Side-chain edits in a minibinder directed at ribosomal protein uL18

The target was large ribosomal subunit protein uL18 from a Candidatus Woesearchaeota archaeon, possibly a single domain of it, with the sequence: MKKTRLSYSRKIKGKTNYKKRLELLKSRKNRLVIRRTNKYIIIQIVSYESDGDKILASVNSKELKKLGWKNSCKNISASYLTGLLLGKKAEDKKLKEAILDLGLQTHIKGSSLYSALKGVVDSGFKVPVSKKVFPPTDRIEGKHISEKISKEFEGLKNKILK

The starting design was a helical minibinder of 77 residues: SEKYRKRLKKEMKILFEAFKVTVEAAKTPDQAEGTYFLFLRNLRELAKMGDLENSEEFKKIYEKMYKIFEEKYKELQ

In silico complex, binder last:
């Protein structure tokens, strides 16, 4: 039986029938959570568990300071580098993919959000997202600010990718 | 407050825009469904926080999300 019209309609529209569709979150698809604190960007890979979500990998942009980053840890450039760093950690833990999860209240600007997401995608970690939402490369690299910041970004990017 | 609800409506719009670009990139029916239900859950919780479940903004976003998901799901079958 390849078609179940009533089941599909209830899965999409009906409030009570969403119980069966919400179990699709239990299909073992991990979530990529991107959020901001006052000073930092935090990116996490989270699994669904019946007894509570489990954090499989986490990066705080504060870690960029240890790699030599001397600028804001929540701007577009730092967001990208944090995403790249998360993808590197994910590779080490053999994590391959996730679905973007914004949660309920992100206090993150759209450009920083999608810059972080681009960093994750550029690392090779798979997150379904249209490429058209990514900020321009020259803004991510800090070229709109100064050549000094752009060189600092490039150096850090190379450190992370090694 | 009315300022708080206005902020929540803005958050619902941000959520919807992210939904569009995420589901558009789904490559399997499972990815499309997982994306739809995750974003719908978050949309409902945002609406509940401001008593907006019957608002025009929530209803419009909900209807658009469903149509986009349905079209993508059919495309991927």
């Amino acid at each position: 039986m390849k078609k179940t019209r009533l089941s599909y309609s209830r899965k999409i529209k009906g409030k009570t029938n969403y119980k069966k569709r919400l179990e699709l979150l239990k299909s073992r698809k991990n979530r990529l959570v991107i959020r901001r604190t006052n000073k930092y960007i935090i990116i996490q890979i989270v699994s669904y568990e019946s007894d509570g979500d489990k954090i499989l990998a986490s990066v705080n942009s504060k870690e960029l300071k240890k790699l030599g980053w001397k600028n804001s840890c929540k701007n577009i450039s730092a967001s990208y580098l944090t995403g790249l760093l998360l993808g590197k950690k994910a590779e080490d833990k053999k994590l391959k993919e996730a679905i973007l999860d914004l949660g309920l209240q992100t206090h993150i600007k759209g450009s920083s959000l999608y810059s972080a997401l681009k960093g994750v995608v550029d690392s090779g970690f798979k997150v379904p997202v249209s490429k058209k939402v990514f900020p321009p490369t020259d803004r991510i690299e800090g070229k709109h600010i100064s050549e000094k910041i752009s060189k600092e970004f490039e150096g850090l990017k190379n450190k992370i990718l090694k | 407050s009315e300022k708080y609800r206005k902020r929540l409506k803005k958050e619902m719009k941000i959520l919807f825009e992210a939904f569009k670009v995420t589901v558009e990139a789904a490559k399997t029916p499972d990815q499309a469904e997982g994306t739809y239900f995750l974003f719908l859950r978050n949309l409902r919780e945002l609406a509940k926080m401001g008593d907006l479940e019957n608002s025009e903004e929530f209803k419009k976003i909900y209807e658009k999300m469903y149509k986009i998901f349905e079209e993508k799901y059919k495309e991927l079958q």

The site centred on the target strand I99 to D101 and the loop that follows it, L102 to I108. Helix 1 of the binder ran from this loop to a second patch, formed by target Y114 and the stretch from P128 to V133. Helix 2 met the strand, the loop and neighbouring target R31, and together with helix 3 reached residues near the target's N-terminus. All structures and binding effects described here, however plausible, were computed rather than measured. Each design was made from the best one so far, called the incumbent, and compared with it. Edits always refer to binder residues.

1. The first edit was E11->Y in helix 1, where the glutamate had only grazed target L104 and T106. Given this edit, the design was expected to surpass the starting binder by a wide margin, and it became the incumbent. The tyrosine lay against both residues and formed a hydrogen bond to the backbone of target L102. An aromatic ring tipped with a hydroxyl probably suited a loop that offers both nonpolar surface and exposed peptide groups.

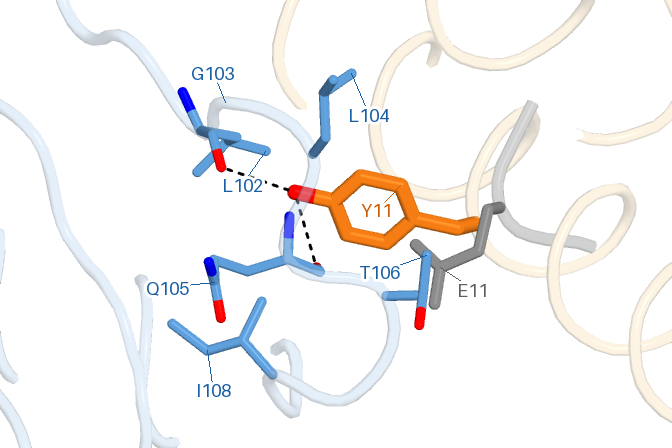
E11->Y beside target L102 to T106 and I108, with the old side chain in gray, the new one in orange and target residues in blue. Here and below, any dashes link polar atoms that lie close in one sampled model; the text counts only contacts that most of the models share.

2. The edit N42->S, in helix 2, replaced an asparagine that hydrogen-bonded to target D101 and rested against G103. The prediction suggested that it weakened binding greatly, and the incumbent stood. The variant could not be placed on the target with confidence, so its contacts were unknown. Serine is also polar but is shorter, and it may have been unable to reach the aspartate while covering the glycine.

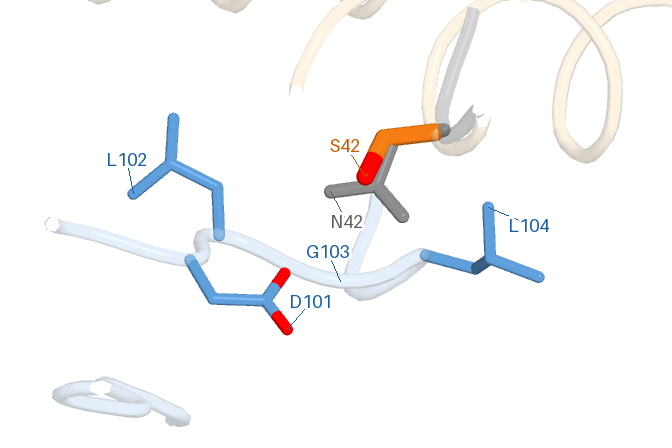
N42->S, laid onto the earlier design's pose, near target D101 to L104.

3. This design combined E24->N in helix 1 with F39->M in helix 2. The glutamate had formed a salt bridge with target K132, and the phenylalanine had brushed target L100. Per the model, the pair probably impaired recognition severely, and neither edit was kept. N24 found no lasting partner, while M39 remained at the edge of L100. The binder moved, and helix 2 lost contacts with target L22, D101 and G103, including the salt bridge from binder R41. Blame could not be divided between the edits from this design alone.

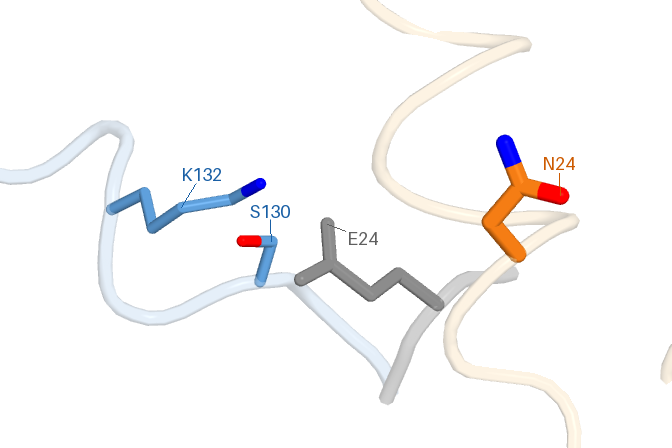
E24->N near target S130 and K132.

4. E24->N was next made alone, again replacing the partner of target K132. Binding was evaluated computationally, and the edit plainly hurt it, so the incumbent remained. The asparagine again held no stable contact and the binder changed position. A shorter, neutral amide presumably could not replace a carboxylate opposite lysine. Because the penalty was smaller than in design 3, F39->M had probably added a cost of its own there.

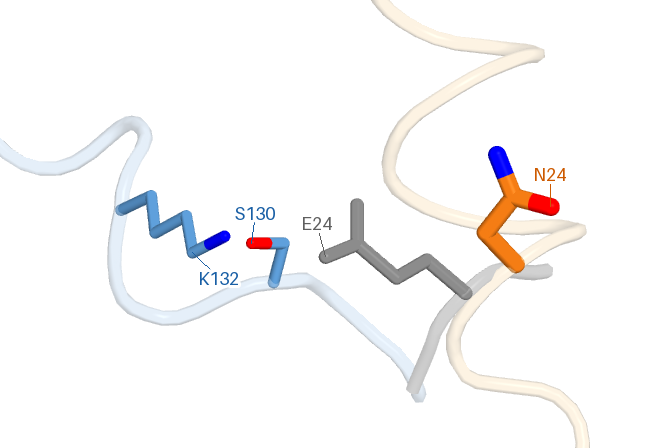
E24->N, as a single edit, near target S130 and K132.

5. The edit V21->A, in helix 1, concerned a valine that sat against target Y114 and V133 and shared a main-chain hydrogen bond with target S130. With alanine there, the design was expected to bind plainly better than the incumbent, and it took over. A21 kept the bond and the V133 contact but no longer reached Y114. Instead, the backbone of binder A18 hydrogen-bonded to Y114, and binder R7 and R41 settled against target H107 and L22, respectively. The smaller side chain may have let the helix seat more closely.

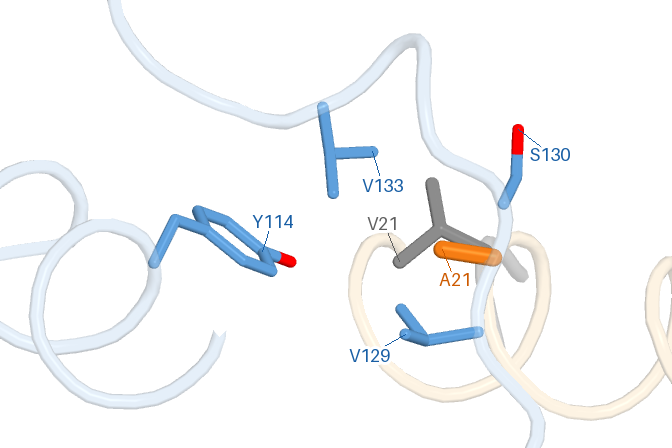
V21->A among target Y114, V129, S130 and V133.

6. A18->S altered the helix 1 alanine that touched target L102 and bonded through its backbone to Y114. My reading of the prediction was that binding became much weaker, and the edit was dropped. The serine still met L102 and hydrogen-bonded to Y114, but binder Y11 lost a bond to the backbone of target G103, and helix 2 lost contact with target Y18 and L25. Even a hydroxyl may have been too much added bulk or polarity in this close approach.

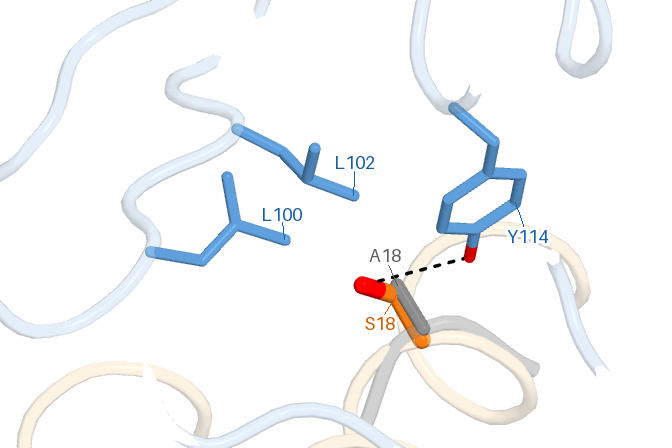
A18->S near target L100, L102 and Y114.

7. D30->W, at the start of helix 2, replaced an aspartate that formed a salt bridge with target R28. Per the model, it probably impaired recognition by a clear margin, and the incumbent was retained. The tryptophan lay along target R28 and K29, and binder T22 and F39 reached target L100 and L102. However, binder Y11 lost its bond to G103, and binder L46 left target L104. Added surface contact apparently did not repay the loss of a charge pair and a looser hold on the central loop.

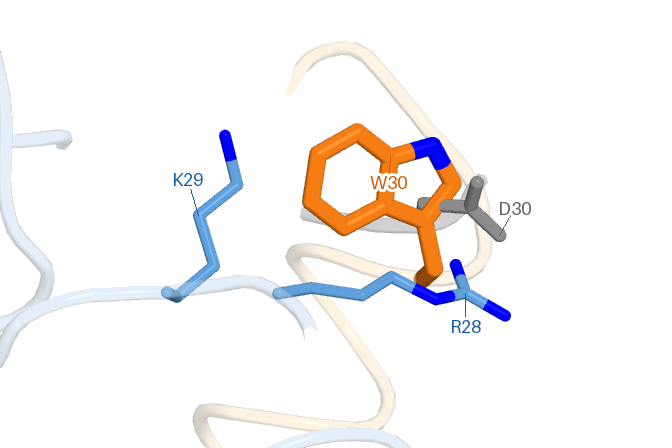
D30->W beside target R28 and K29.

8. Adjacent helix 2 residues were changed together, F37->Y and L38->I. The phenylalanine had lain against target Y18, R21, L22 and L25, and the leucine against target R31 and D101. In the computed comparison the pair helped binding greatly, and this design became the incumbent. The binder adopted a new position, with Y37 against target K26 and I38 against target S27, R31, I99 and D101. Binder T22 and Q31 gained target P128, whereas binder A18 drew back from L102 and Y114, and binder L40 left target Y18. The gain may have come from a better overall seating, but neither edit could be credited separately.

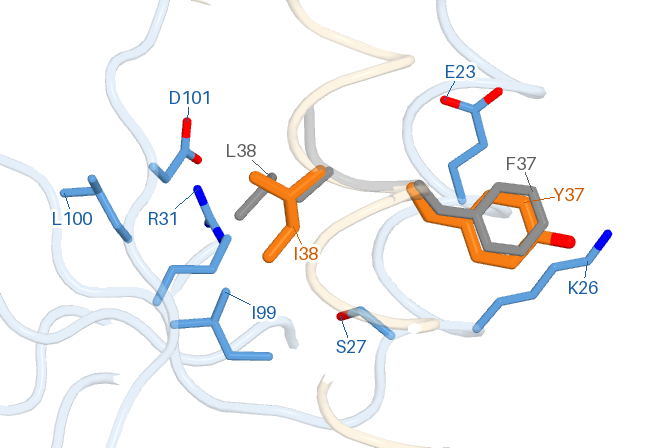
L38->I and F37->Y, with the old binder laid onto the new pose, near target K26, S27, R31 and I99 to D101.

9. I38->A changed the residue that now contacted target S27, R31, I99 and D101. Given this edit, the design was expected to fall far short of the incumbent, and it was set aside. The alanine only skimmed R31. The binder moved and its Q31 left target P128, although contacts appeared with target L100, L102 and Y114. A methyl group was probably too small to fill the space against the strand. This supported a need for bulk here without showing that isoleucine was better than leucine.

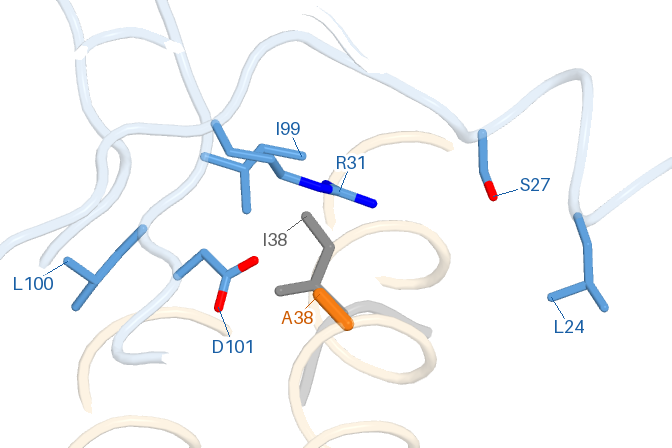
I38->A near target S27, R31 and I99 to D101.

10. A18->Y revisited an alanine that by now lay only loosely against target L102 and Y114. The prediction pointed to much weaker binding, and the incumbent held. The ring reached target L102, L113 and Y114, but the binder was displaced. Its R7 and L8 came away from target T106, and its Y11 lost the bond to G103. As with serine, enlarging this residue seemed to disturb the hold of helix 1 on the loop.

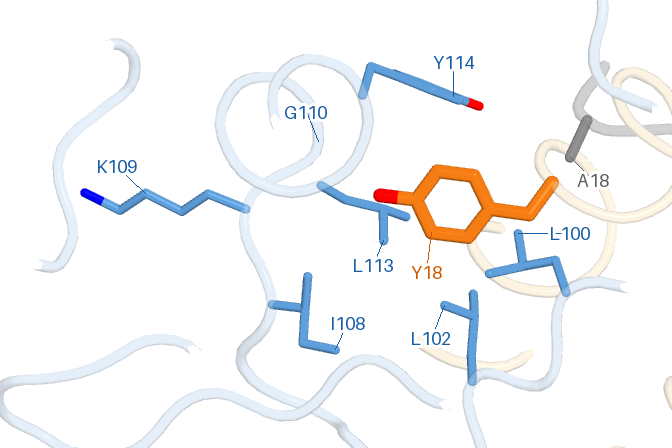
A18->Y among target L100, L102, I108, L113 and Y114.

11. I14->M replaced a helix 1 isoleucine that made marginal contact with target L102. Per the model, it probably left recognition about as it was, and the isoleucine was retained. The longer, flexible methionine extended to target I108 and L113. Those contacts brought no evident benefit, which suggested a tolerant position at the rim of the interface.

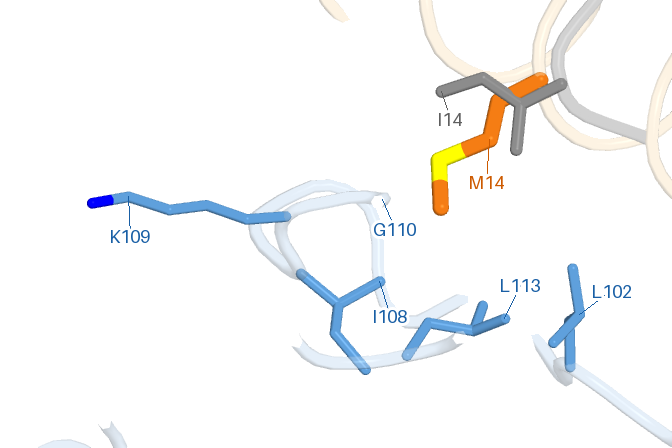
I14->M near target L102, I108 and L113.

12. A26->M lay in the binder loop between helices 1 and 2, where alanine had just reached target P128. When binding was modelled, the edit plainly hurt it and was not carried forward. The methionine covered P128, and binder A18 regained target L102, but binder T22 and Q31 both lost the proline. The larger side chain probably displaced neighbours that had already served this patch well.

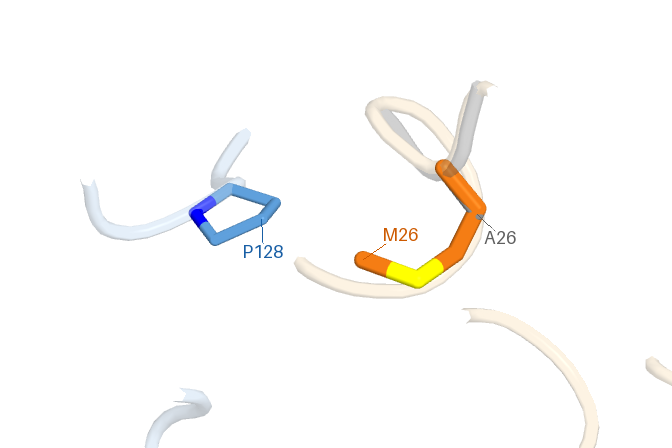
A26->M beside target P128, with the old binder laid onto the new pose.

13. This design paired A26->L, at the fringe of target P128, with I38->E, at the residue facing target S27, R31, I99 and D101. It was expected to bind far less well than the incumbent, and both edits were discarded. Binder L26 took up P128 as binder T22 lost it, and E38 hardly reached R31. The binder moved, gaining contacts with target L102, Y114 and S130 but losing those of its R7 and L8 with target T106. A carboxylate near target I99 and acidic D101 was plausibly unfavourable despite the nearby arginine, although crowding at position 26 could also have contributed.

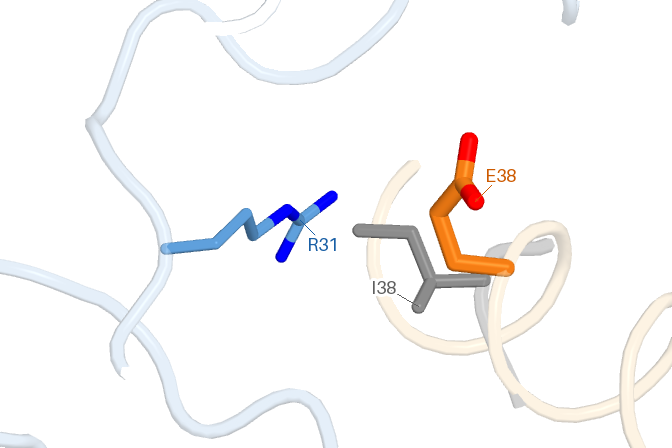
I38->E near target R31, with the old binder laid onto the new pose.

14. A21->M was combined with F39->V. The alanine had held the main-chain bond to target S130, and the phenylalanine had rested on target L100. My reading of the prediction was that the pair weakened binding sharply, so the incumbent stayed. M21 kept the bond and lay against S130 and V133, whereas V39 had no persistent contact. In the altered pose, binder T22 traded target P128 for L100 and V129, and binder L8 and M49 lost target T106 and L104. Excess bulk at 21, too little at 39, or both could have been responsible.

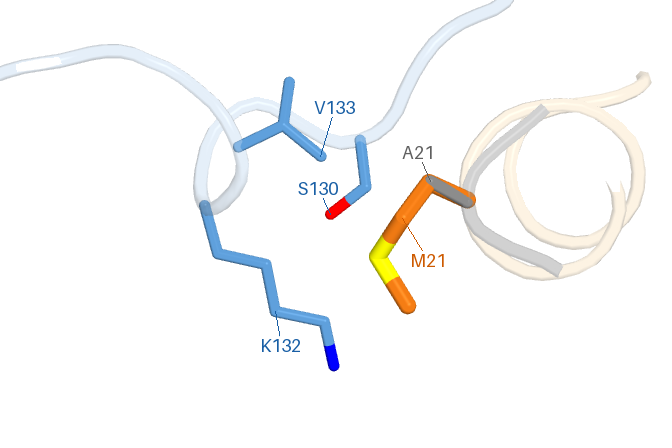
A21->M near target S130, K132 and V133, with the old binder laid onto the new pose.

15. Y37->W exchanged the helix 2 ring that leaned on target K26. Per the model, recognition probably remained essentially intact, and the incumbent kept its place. The tryptophan gave up K26 and only brushed target Y18. Neither the tyrosine hydroxyl nor its contact with the lysine therefore appeared essential.

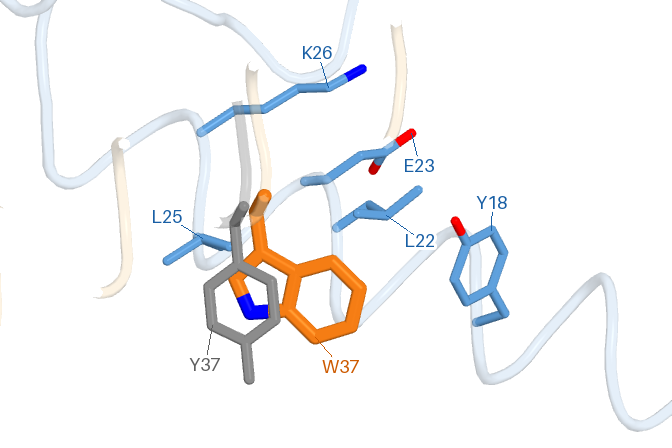
Y37->W near target Y18, L22, E23, L25 and K26.

16. A18->N and Y37->N were made together, replacing the alanine near target L102 and Y114 and the tyrosine on target K26. The computed evaluation showed that they hurt binding badly, and neither was adopted. N18 met L102 and hydrogen-bonded to Y114 and the backbone of target H107, while N37 touched target L24. The binder moved and made further contacts, but its R7 and L8 left target T106 and its Y11 lost the bond to L102. This resembled the other enlargements at position 18, although removing the ring at 37 may have shared the blame.

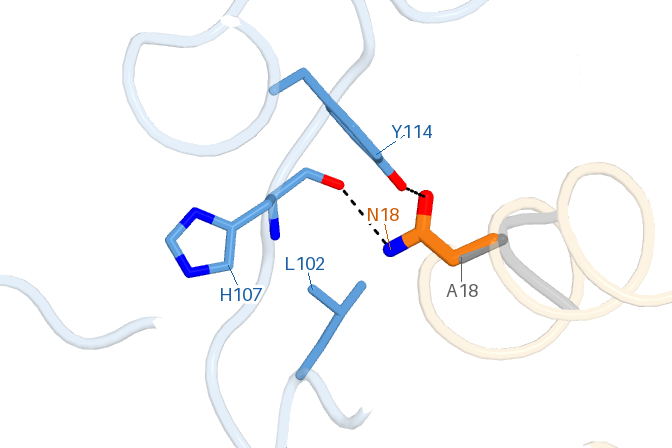
A18->N near target L102, H107 and Y114, with the old binder laid onto the new pose.

The best design overall was design 8, which carried E11->Y, V21->A, F37->Y and L38->I. It was predicted to bind far better than the starting design, with a confidently modelled interface. Its sequence was: SEKYRKRLKKYMKILFEAFKATVEAAKTPDQAEGTYYIFLRNLRELAKMGDLENSEEFKKIYEKMYKIFEEKYKELQ

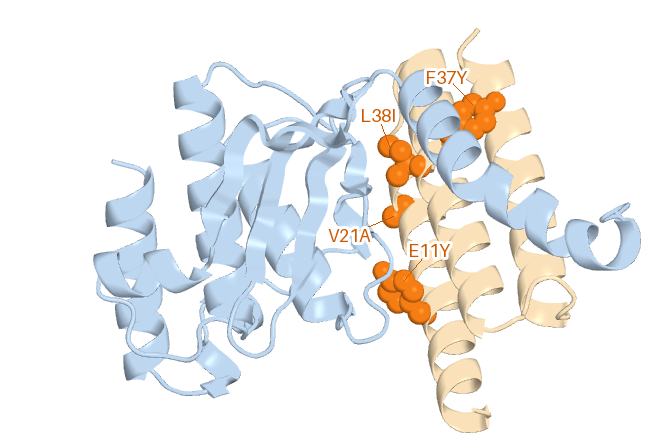
The final complex, with the target in pale blue, the binder in pale orange and the side chains that differ from the start as orange spheres.

The predictions favoured, above all, a binder that held the target's central strand and loop from both helices. On helix 1 this meant tyrosine at 11, bonded to the backbone of target L102 and G103, supported by binder R7 and L8 at target T106 and binder L15 at L102. On helix 2 it meant a bulky aliphatic residue at 38, and asparagine at 42 with arginine at 41 to engage target D101. Binder E45, L46 and M49 covered target L104. Phenylalanine at 39 and either tyrosine or tryptophan at 37 suited the flanks.

Small side chains were favoured where the binder came close to the target, with alanine at 18, 21 and 26 and room left for binder T22, A25 and Q31 around target P128. The acidic residues at 24 and 30 were better kept when tested, although their salt bridges did not feature in the final interface. The predictions argued against shortening 38 or 42, enlarging 18 or 26 and, less certainly, placing an acid at 38. New contacts at the periphery did not pay when they loosened the hold on the central loop.